# Designing a minibinder for Cmr5

The target was Cmr5, a bacterial protein associated with the CRISPR type III-B/RAMP module.

Target sequence: MKNIDLACAECGNKLAEIEGLEASLVNETLAVLLEQGLYSMFLFLESRGSIRKDPAKKMGQNIFSFLKDQISDIGTEDNALNSIRKNFQNDPAKLFWGKDITEKALVYARYHIRAKVKDKKNELESP

Starting binder: NTLSRRVAEEVRRILRKYGLNPLASFINEESEDEEVAFLARAAQEGLGVGPEDVEEILRLVREQ

The two are predicted to dock like this:
């Protein structure tokens, strides 16, 4: 078992590297996750990413890859919605843990995005 | 095509019936009909939204 806090931080940094990802989308994703759970979060991201030009699809792909790395019995599905429906929804402990580590990763992503905006501003203002 | 105000409100009402409040709050007049149709079908599969309600959402979106 790897250090889960470090893994969440690494996932958050990868999410923050997604081109065009804004803190607002991360906050919306957190709201759905916390109030409706993991399946609803992926549903939100998948529906936005297929039609809108925002980076929600890449968020979903990165989070699902992260969950595959941290959770041993996630199944063989390449689609997050199918995987969670088949492998998580009858396993409350797996759902809770997946929700918990995803929340942590999103919090790290938000901080990284905000830090990048601050760093870019400072670089542009440097002599 | 984006949703009319009336259709968006009705879709939100149906989703809230199942306790899907944050998800419902993102359905508005900027939502695309395909986006909502996908959401309704996936919500049936994974969130327990009843088939009659899913068919109503699909009908509302298609017929607006």
């Amino acid at each position: 078992m790897k250090n889960i806090d470090l893994a969440c931080a690494e996932c958050g940094n990868k999410l923050a590297e997604i081109e065009g990802l804004e803190a607002s989308l991360v906050n919306e994703t957190l709201a759905v996750l916390l109030e409706q759970g993991l399946y609803s979060m992926f549903l939100f991201l998948e529906s936005r990413g297929s039609i809108r030009k925002d980076p929600a699809k890449k968020m979903g792909q990165n989070i699902f890859s992260f969950l595959k790395d941290q959770i041993s019995d996630i199944g063989t599905e390449d689609n997050a919605l199918n995987s969670i429906r088949k492998n998580f929804q009858n396993d409350p402990a797996k759902l809770f843990w997946g929700k918990d580590i995803t929340e942590k990763a999103l919090v790290y992503a938000r901080y990284h995005i905000r830090a990048k905006v601050k760093d870019k501003k400072n670089e542009l203002e440097s002599p | 095509n984006t949703l009319s105000r009336r259709v968006a409100e009705e879709v939100r009402r149906i989703l809230r019936k199942y306790g899907l409040n944050p998800l419902a709050s993102f359905i508005n007049e900027e939502s695309e009909d395909e986006e909502v149709a996908f959401l309704a079908r996936a919500a049936q599969e994974g969130l327990g939204v009843g088939p009659e309600d899913v068919e109503e959402i699909l009908r509302l979106v298609r017929e607006q």

Every structure and every change in binding described here was predicted by computer, not measured.

## 1. Phe38Ser

With the starting design as the incumbent, the predicted outcome for Phe38Ser was a loss. Phe38, in the binder's third helix, had rested against target Leu43, Glu46 and Leu81, whereas the mutant could not be placed reliably on the target. A small, polar serine probably left uncovered the two leucines that the aromatic ring had shielded.

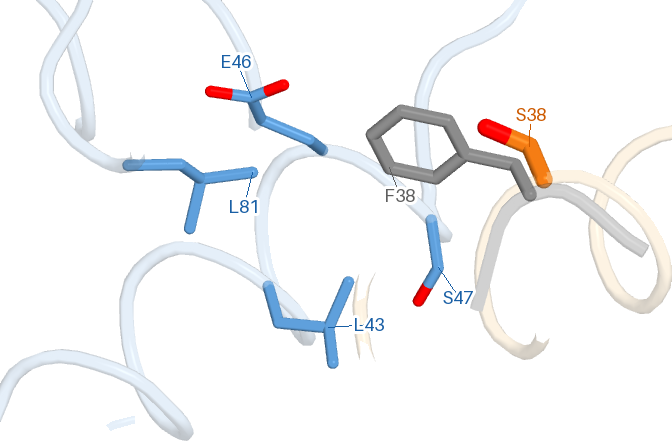
Phe38Ser beside target Leu43, Glu46, Ser47 and Leu81, with the old side chain in gray, the new one in orange and target residues in blue. Only one of the repeated predictions is pictured each time, with dashes for its possible hydrogen bonds; some don't hold up in repeat predictions, and the text doesn't count them.

## 2. Leu20Phe

Here Leu20Phe lowered predicted binding sharply. Leu20 lay in the loop before the binder's second helix and leaned on target Gln36. With phenylalanine, no trustworthy complex emerged. Both residues are hydrophobic, so the trouble may have been fitting a larger, flatter side chain.

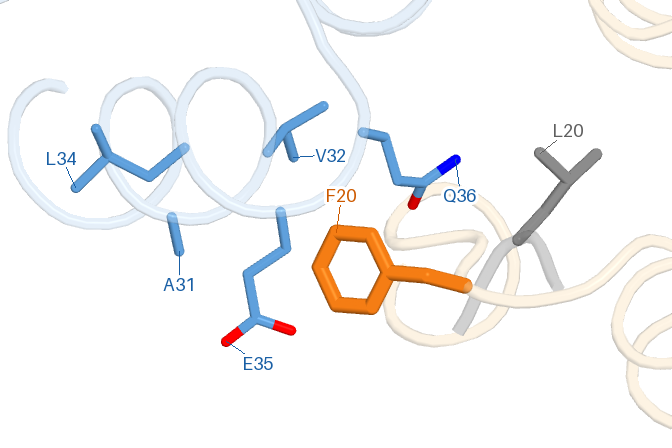
Leu20Phe, overlaid on the earlier pose, near target Val32, Glu35 and Gln36.

## 3. Ala42Leu

Ala42Leu yielded a binder predicted to grip the target far less firmly than the incumbent. Ala42, in the third helix, had touched target Leu43 and made a backbone hydrogen bond with target Tyr39. The mutant's position was uncertain. A backbone bond requires a close approach, which leucine's bulk plausibly prevented.

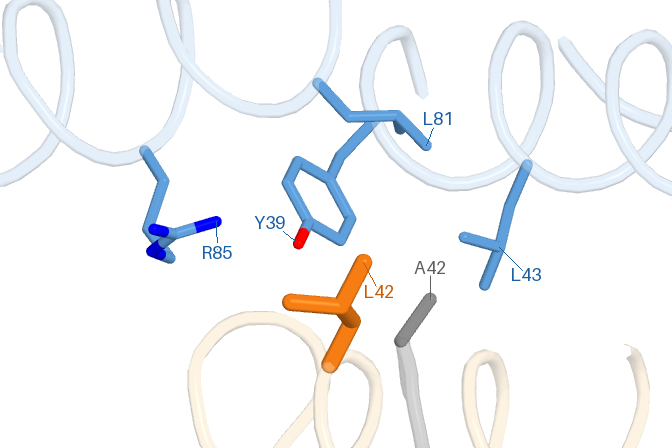
Ala42Leu among target Tyr39, Leu43, Leu81 and Arg85.

## 4. Leu23Ile

The computed verdict on Leu23Ile was a large loss. Leu23, in the second helix, had packed against target Phe44 while its backbone hydrogen-bonded to target Gln36. The mutant found no convincing binding mode. Isoleucine is the same size but branches next to the backbone, which may have disturbed either the short helix or its fit.

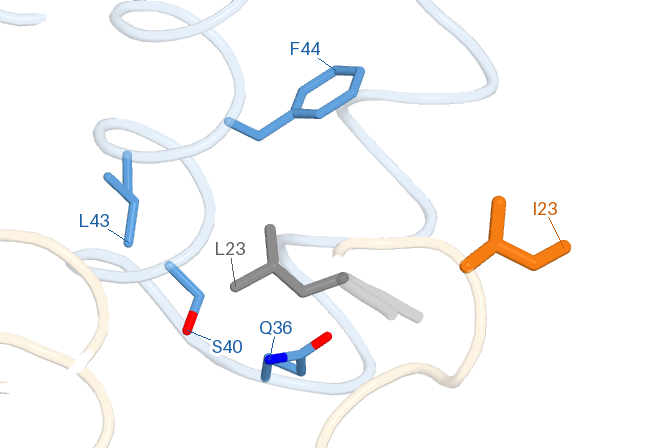
Leu23Ile, overlaid on the earlier pose, near target Gln36, Ser40, Leu43 and Phe44.

## 5. Pro22Leu

As a result of Pro22Leu, predicted affinity increased greatly, and this mutant became the incumbent. In the second helix, Pro22 had lain against target Val32, Glu35 and Gln36. Leucine still covered Val32 and Glu35, reached target Ala31, and made a backbone hydrogen bond to Gln36. Binder Asn21 also gained a backbone bond to Gln36. Farther away, binder Leu39 met target Ser47, while binder Glu45 stopped packing on target Arg85.

Leucine likely helped in two ways: it extended over a small nonpolar patch, and it supplied the backbone NH that proline lacks.

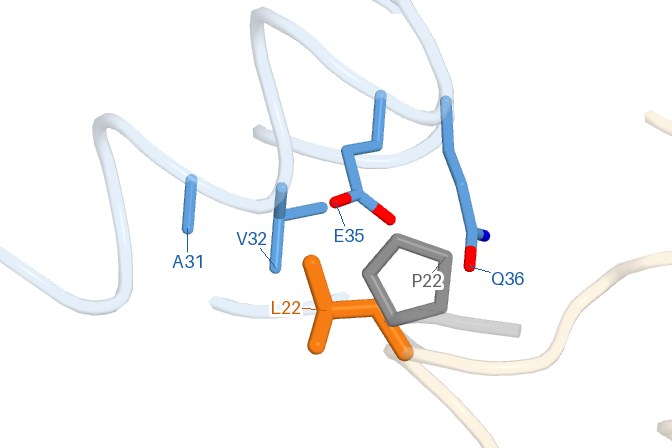
Pro22Leu against target Ala31, Val32, Glu35 and Gln36.

## 6. Glu35Ser, Ala42Gly and Glu45Asp

The predicted outcome for Glu35Ser, Ala42Gly and Glu45Asp together was a gain over the incumbent, and all three were carried forward. Each shortened a side chain in the third helix. Binder Glu35 had hydrogen-bonded to the backbone of target Gly49, and serine bonded to that of target Ser47 instead. Gly42 kept the backbone bond to target Tyr39 but gave up packing on target Leu43. Asp45 rested against target Arg85, where glutamate had formed a salt bridge.

Elsewhere, binder Phe26 reached target Val32, binder Glu32 hydrogen-bonded to target Ser50, and binder Leu20 left target Gln36. Shorter side chains may have let the helix settle more comfortably, but no single change could be credited.

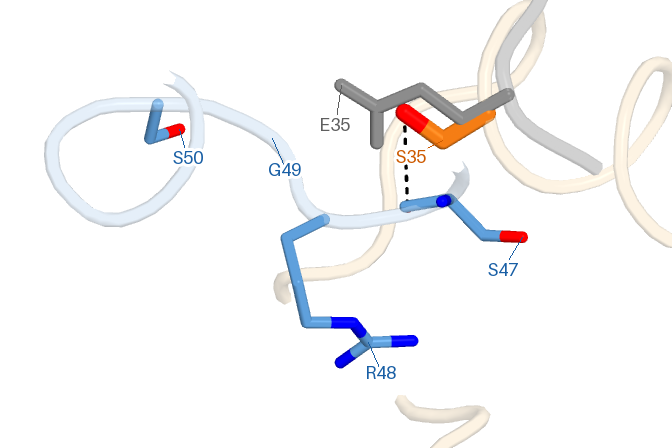
Glu35Ser beside target Ser47, Arg48, Gly49 and Ser50.

## 7. Leu47Lys

Here Leu47Lys cut predicted binding steeply. Leu47, at the end of the third helix, had packed on target Tyr39, and the mutant had no dependable pose. Leucine's compact, nonpolar shape probably suited the ring better than a long, flexible chain ending in a charge.

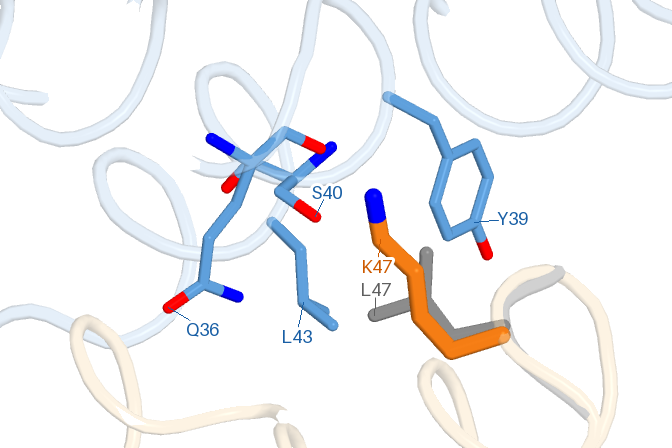
Leu47Lys, overlaid on the earlier pose, near target Gln36, Tyr39, Ser40 and Leu43.

## 8. Phe38Met, Ala43Val and Leu47Phe

Phe38Met, Ala43Val and Leu47Phe gave a binder expected to hold the target much less firmly than the incumbent. In the third helix, Phe38 had covered target Leu43, Glu46 and Leu81, Ala43 had grazed target Leu43, and Leu47 had met target Tyr39. The mutant could not be positioned with confidence. All three replacements were hydrophobic, which suggested that shape mattered too, although this mutant could not assign the blame.

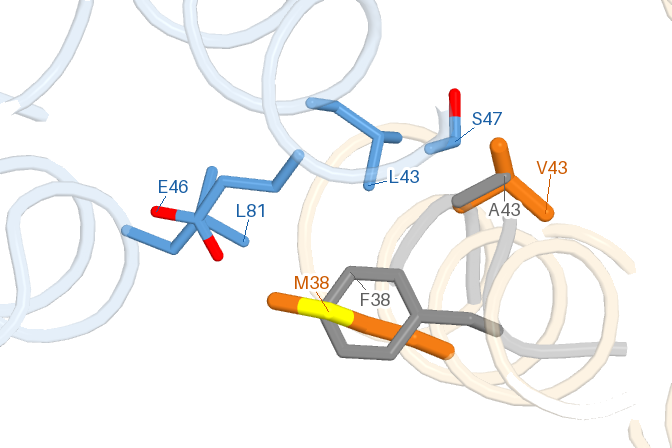
Phe38Met and Ala43Val near target Leu43, Glu46, Ser47 and Leu81.

## 9. Ala43Lys

For Ala43Lys, the computed verdict was a heavy loss. Binder Ala43 had only brushed target Leu43, yet replacing it left no credible complex. A light contact need not mean spare room: lysine may have crowded the interface or brought a charge against a nonpolar surface.

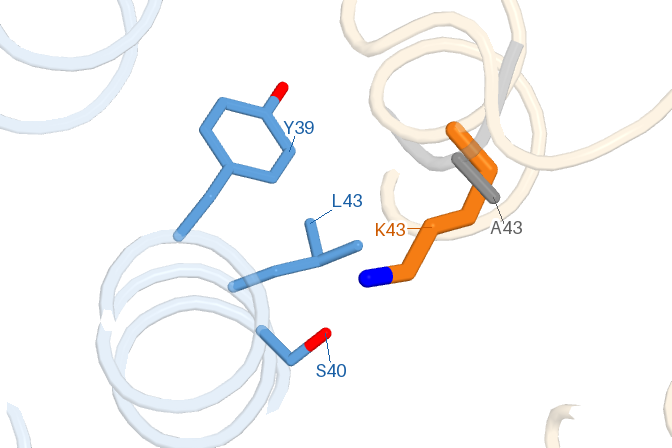
Ala43Lys, overlaid on the earlier pose, near target Tyr39, Ser40 and Leu43.

## 10. Glu30Asp, Asp45Glu and Gly46Asp

With Glu30Asp, Asp45Glu and Gly46Asp, predicted affinity decreased markedly. Binder position 30, in a loop, made no lasting target contact in either form. In the third helix, Asp45 had packed on target Arg85, whereas glutamate only skimmed Arg85 and target Tyr39. Gly46 had lightly touched target Tyr39, Arg85 and Gln89, and aspartate now pressed against the first two. Binder Glu32 lost its hydrogen bond to target Ser50.

The added side chain at 46 may have shifted the helix, but its effect was entangled with the other changes.

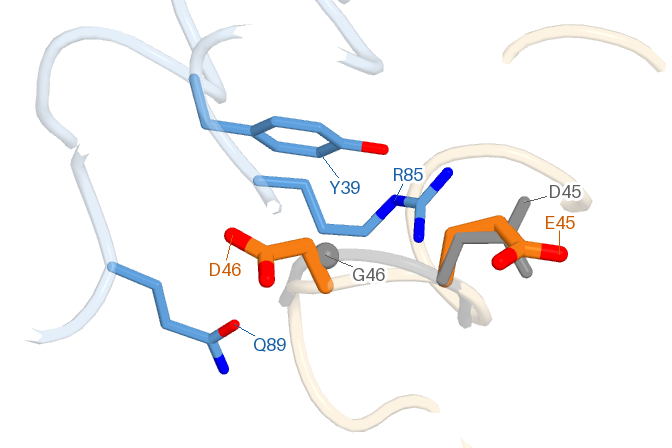
Gly46Asp and Asp45Glu beside target Tyr39, Arg85 and Gln89.

## 11. Gly46Glu

Measured against the incumbent in prediction, the outcome for Gly46Glu was a large loss. Glutamate packed on target Tyr39 in place of glycine's glancing contacts, and it formed no salt bridge with nearby target Arg85. This spot probably had little room for a side chain, even one of complementary charge.

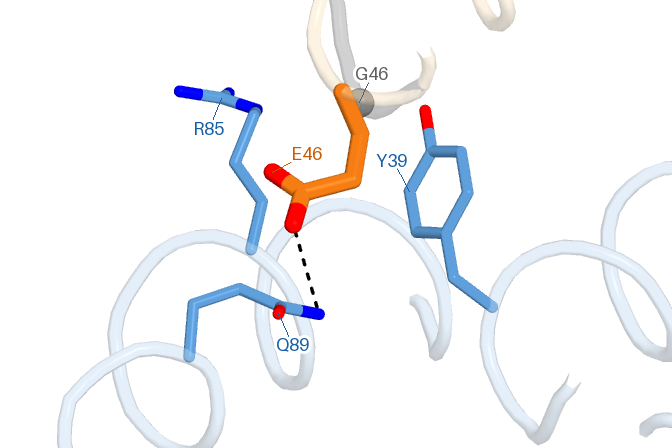
Gly46Glu near target Tyr39, Arg85 and Gln89.

## 12. Leu47Phe

Here Leu47Phe strongly lowered predicted binding. Phenylalanine kept leucine's contact with target Tyr39 and added target Ser40, but the distant bond between binder Glu32 and target Ser50 disappeared. The larger ring may have nudged the binder out of its preferred seat. This change alone could have accounted for the loss in mutant 8.

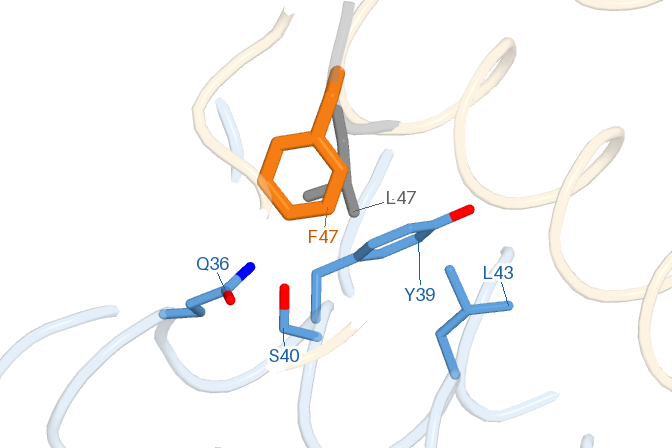
Leu47Phe among target Gln36, Tyr39, Ser40 and Leu43.

## 13. Ser35Tyr

Ser35Tyr yielded a binder predicted to grip about as firmly as the incumbent, and it was not kept. Serine's hydrogen bond to the backbone of target Ser47 gave way to packing along target Ser47, Arg48 and Gly49. Binder Leu22 also stopped packing on target Gln36. This edge of the site seemed open enough to accept a ring, with gains and losses roughly cancelling.

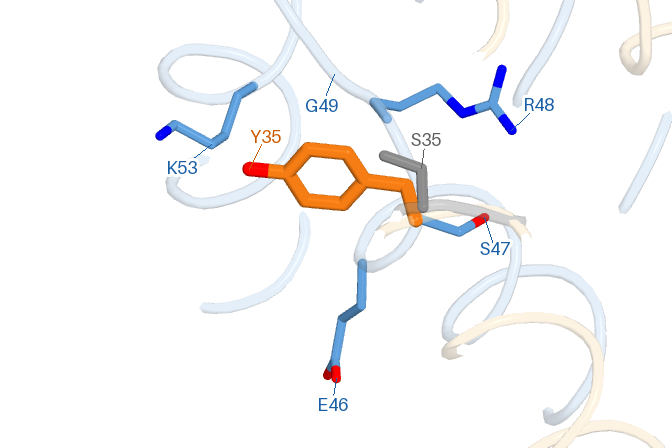
Ser35Tyr beside target Glu46, Ser47, Arg48, Gly49 and Lys53.

## 14. Gly46Arg

The computed verdict on Gly46Arg was a severe loss. Where glycine had sat lightly against target Tyr39, Arg85 and Gln89, arginine left the binder without a reliable pose. Repulsion from Arg85 may have contributed, but glutamate had also fared badly, making crowding the simpler shared explanation.

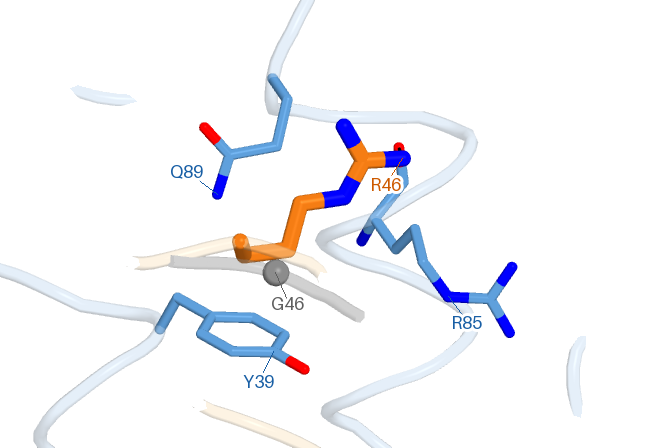
Gly46Arg near target Tyr39, Arg85 and Gln89.

## 15. Leu39Met

After Leu39Met, predicted affinity held about level, and the incumbent stayed. In the middle of the third helix, methionine packed on target Leu43 and Ser47 just as leucine had. A nonpolar side chain of similar volume apparently did the same job.

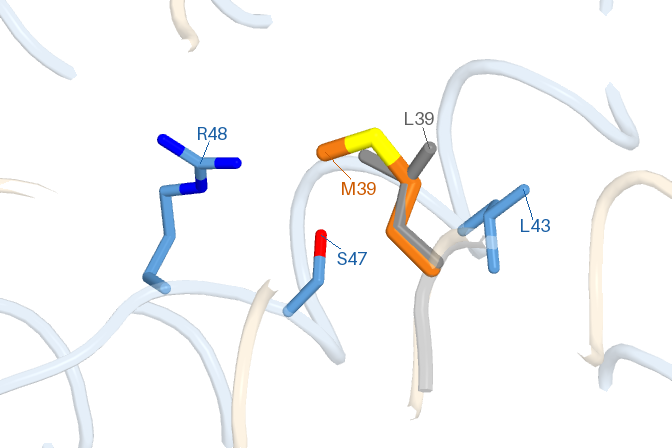
Leu39Met against target Leu43, Ser47 and Arg48.

## 16. Asp33Ala

The predicted outcome for Asp33Ala, relative to the incumbent, was a gain, and the change was kept. At the start of the third helix, neither aspartate nor alanine touched the target consistently. Binder Leu20 regained its packing on target Gln36, binder Leu22 lost its own, and the bond from binder Glu32 to target Ser50 vanished.

These contacts did not explain the gain. Removing a charge from an acidic stretch of the binder may have helped indirectly.

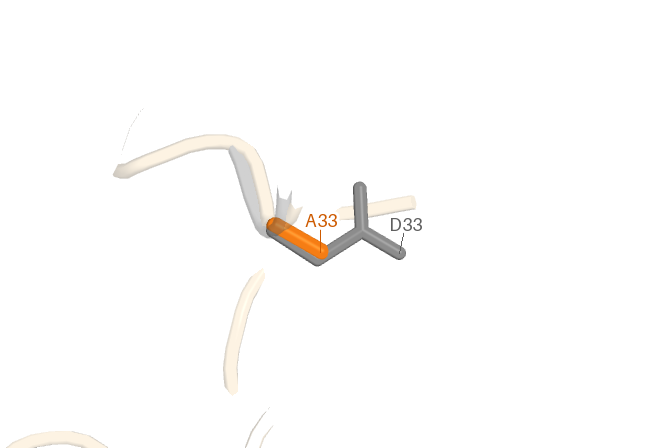
Asp33Ala, with no target residue close enough to be drawn.

## 17. Gly46Asp

Here Gly46Asp, on its own, lowered predicted binding drastically. Glycine's slight contacts with target Tyr39, Arg85 and Gln89 gave way to an uncertain pose. Aspartate, glutamate and arginine had now each been costly, suggesting a need for minimal bulk, or for a backbone shape that glycine readily adopts near a helix end.

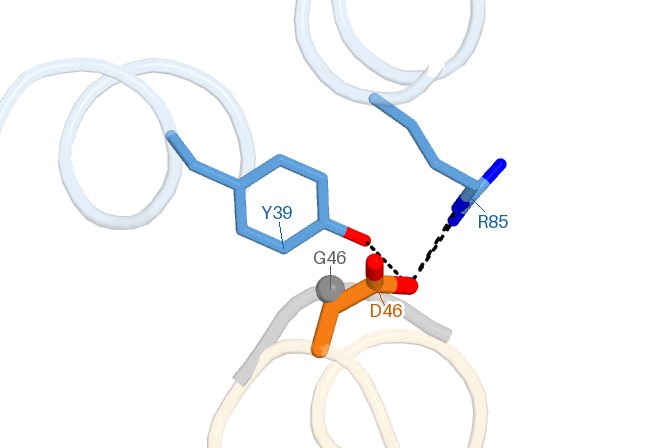
Gly46Asp near target Tyr39 and Arg85.

## 18. Leu39Gln

Leu39Gln produced a binder expected to grip far more weakly than the incumbent. Leucine had covered target Leu43 and Ser47, and the mutant had no well-defined placement. Glutamine resembles the tolerated methionine in length, so the likely cause was its polar amide, which is costly to bury against leucine.

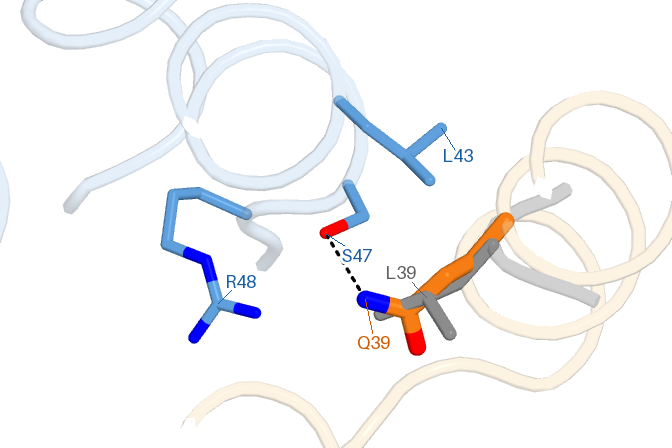
Leu39Gln near target Leu43, Ser47 and Arg48.

## The best design

Mutant 16 was the best overall, carrying Pro22Leu, Asp33Ala, Glu35Ser, Ala42Gly and Glu45Asp. Its interface was modelled with confidence, and its predicted binding was far better than that of the starting design.

Final sequence: NTLSRRVAEEVRRILRKYGLNLLASFINEESEAESVAFLARGAQDGLGVGPEDVEEILRLVREQ

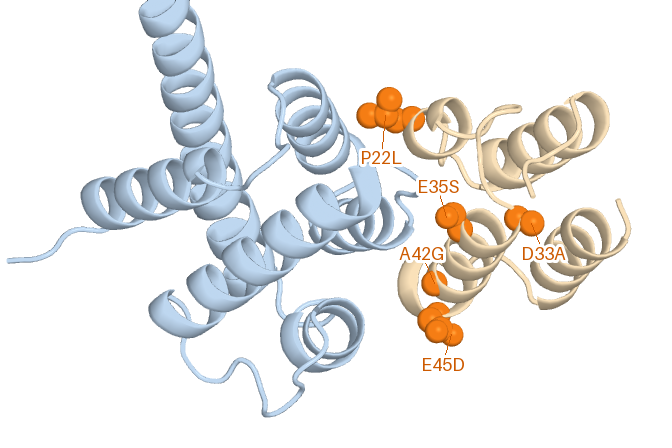
The final complex, with the target in pale blue, the binder in pale orange and side chains that differ from the start as orange spheres.

## What the predictions favored against Cmr5

Two parts of the binder carried the interface. Around the second helix, the backbone of Asn21, Leu22 and Leu23 hydrogen-bonded to target Gln36, with binder Leu20 packed alongside. Leu22 covered target Ala31, Val32 and Glu35, Leu23 met target Phe44, and binder Phe26 spanned target Glu28, Val32 and Phe44. The predictions favored leucine over phenylalanine at 20, over proline at 22 and over isoleucine at 23.

On the third helix, they favored nonpolar cover for target Leu43, from phenylalanine at 38 and leucine or methionine at 39. Facing target Tyr39, they favored a small residue at 42 to allow the backbone hydrogen bond, alanine at 43, glycine at 46 and leucine at 47. Position 35 accepted serine or tyrosine, and alanine was preferred at 33 despite making no steady contact.

The changes to avoid were polar residues at 38 or 39, bulky or charged ones at 42, 43 and 46, and lysine or phenylalanine at 47.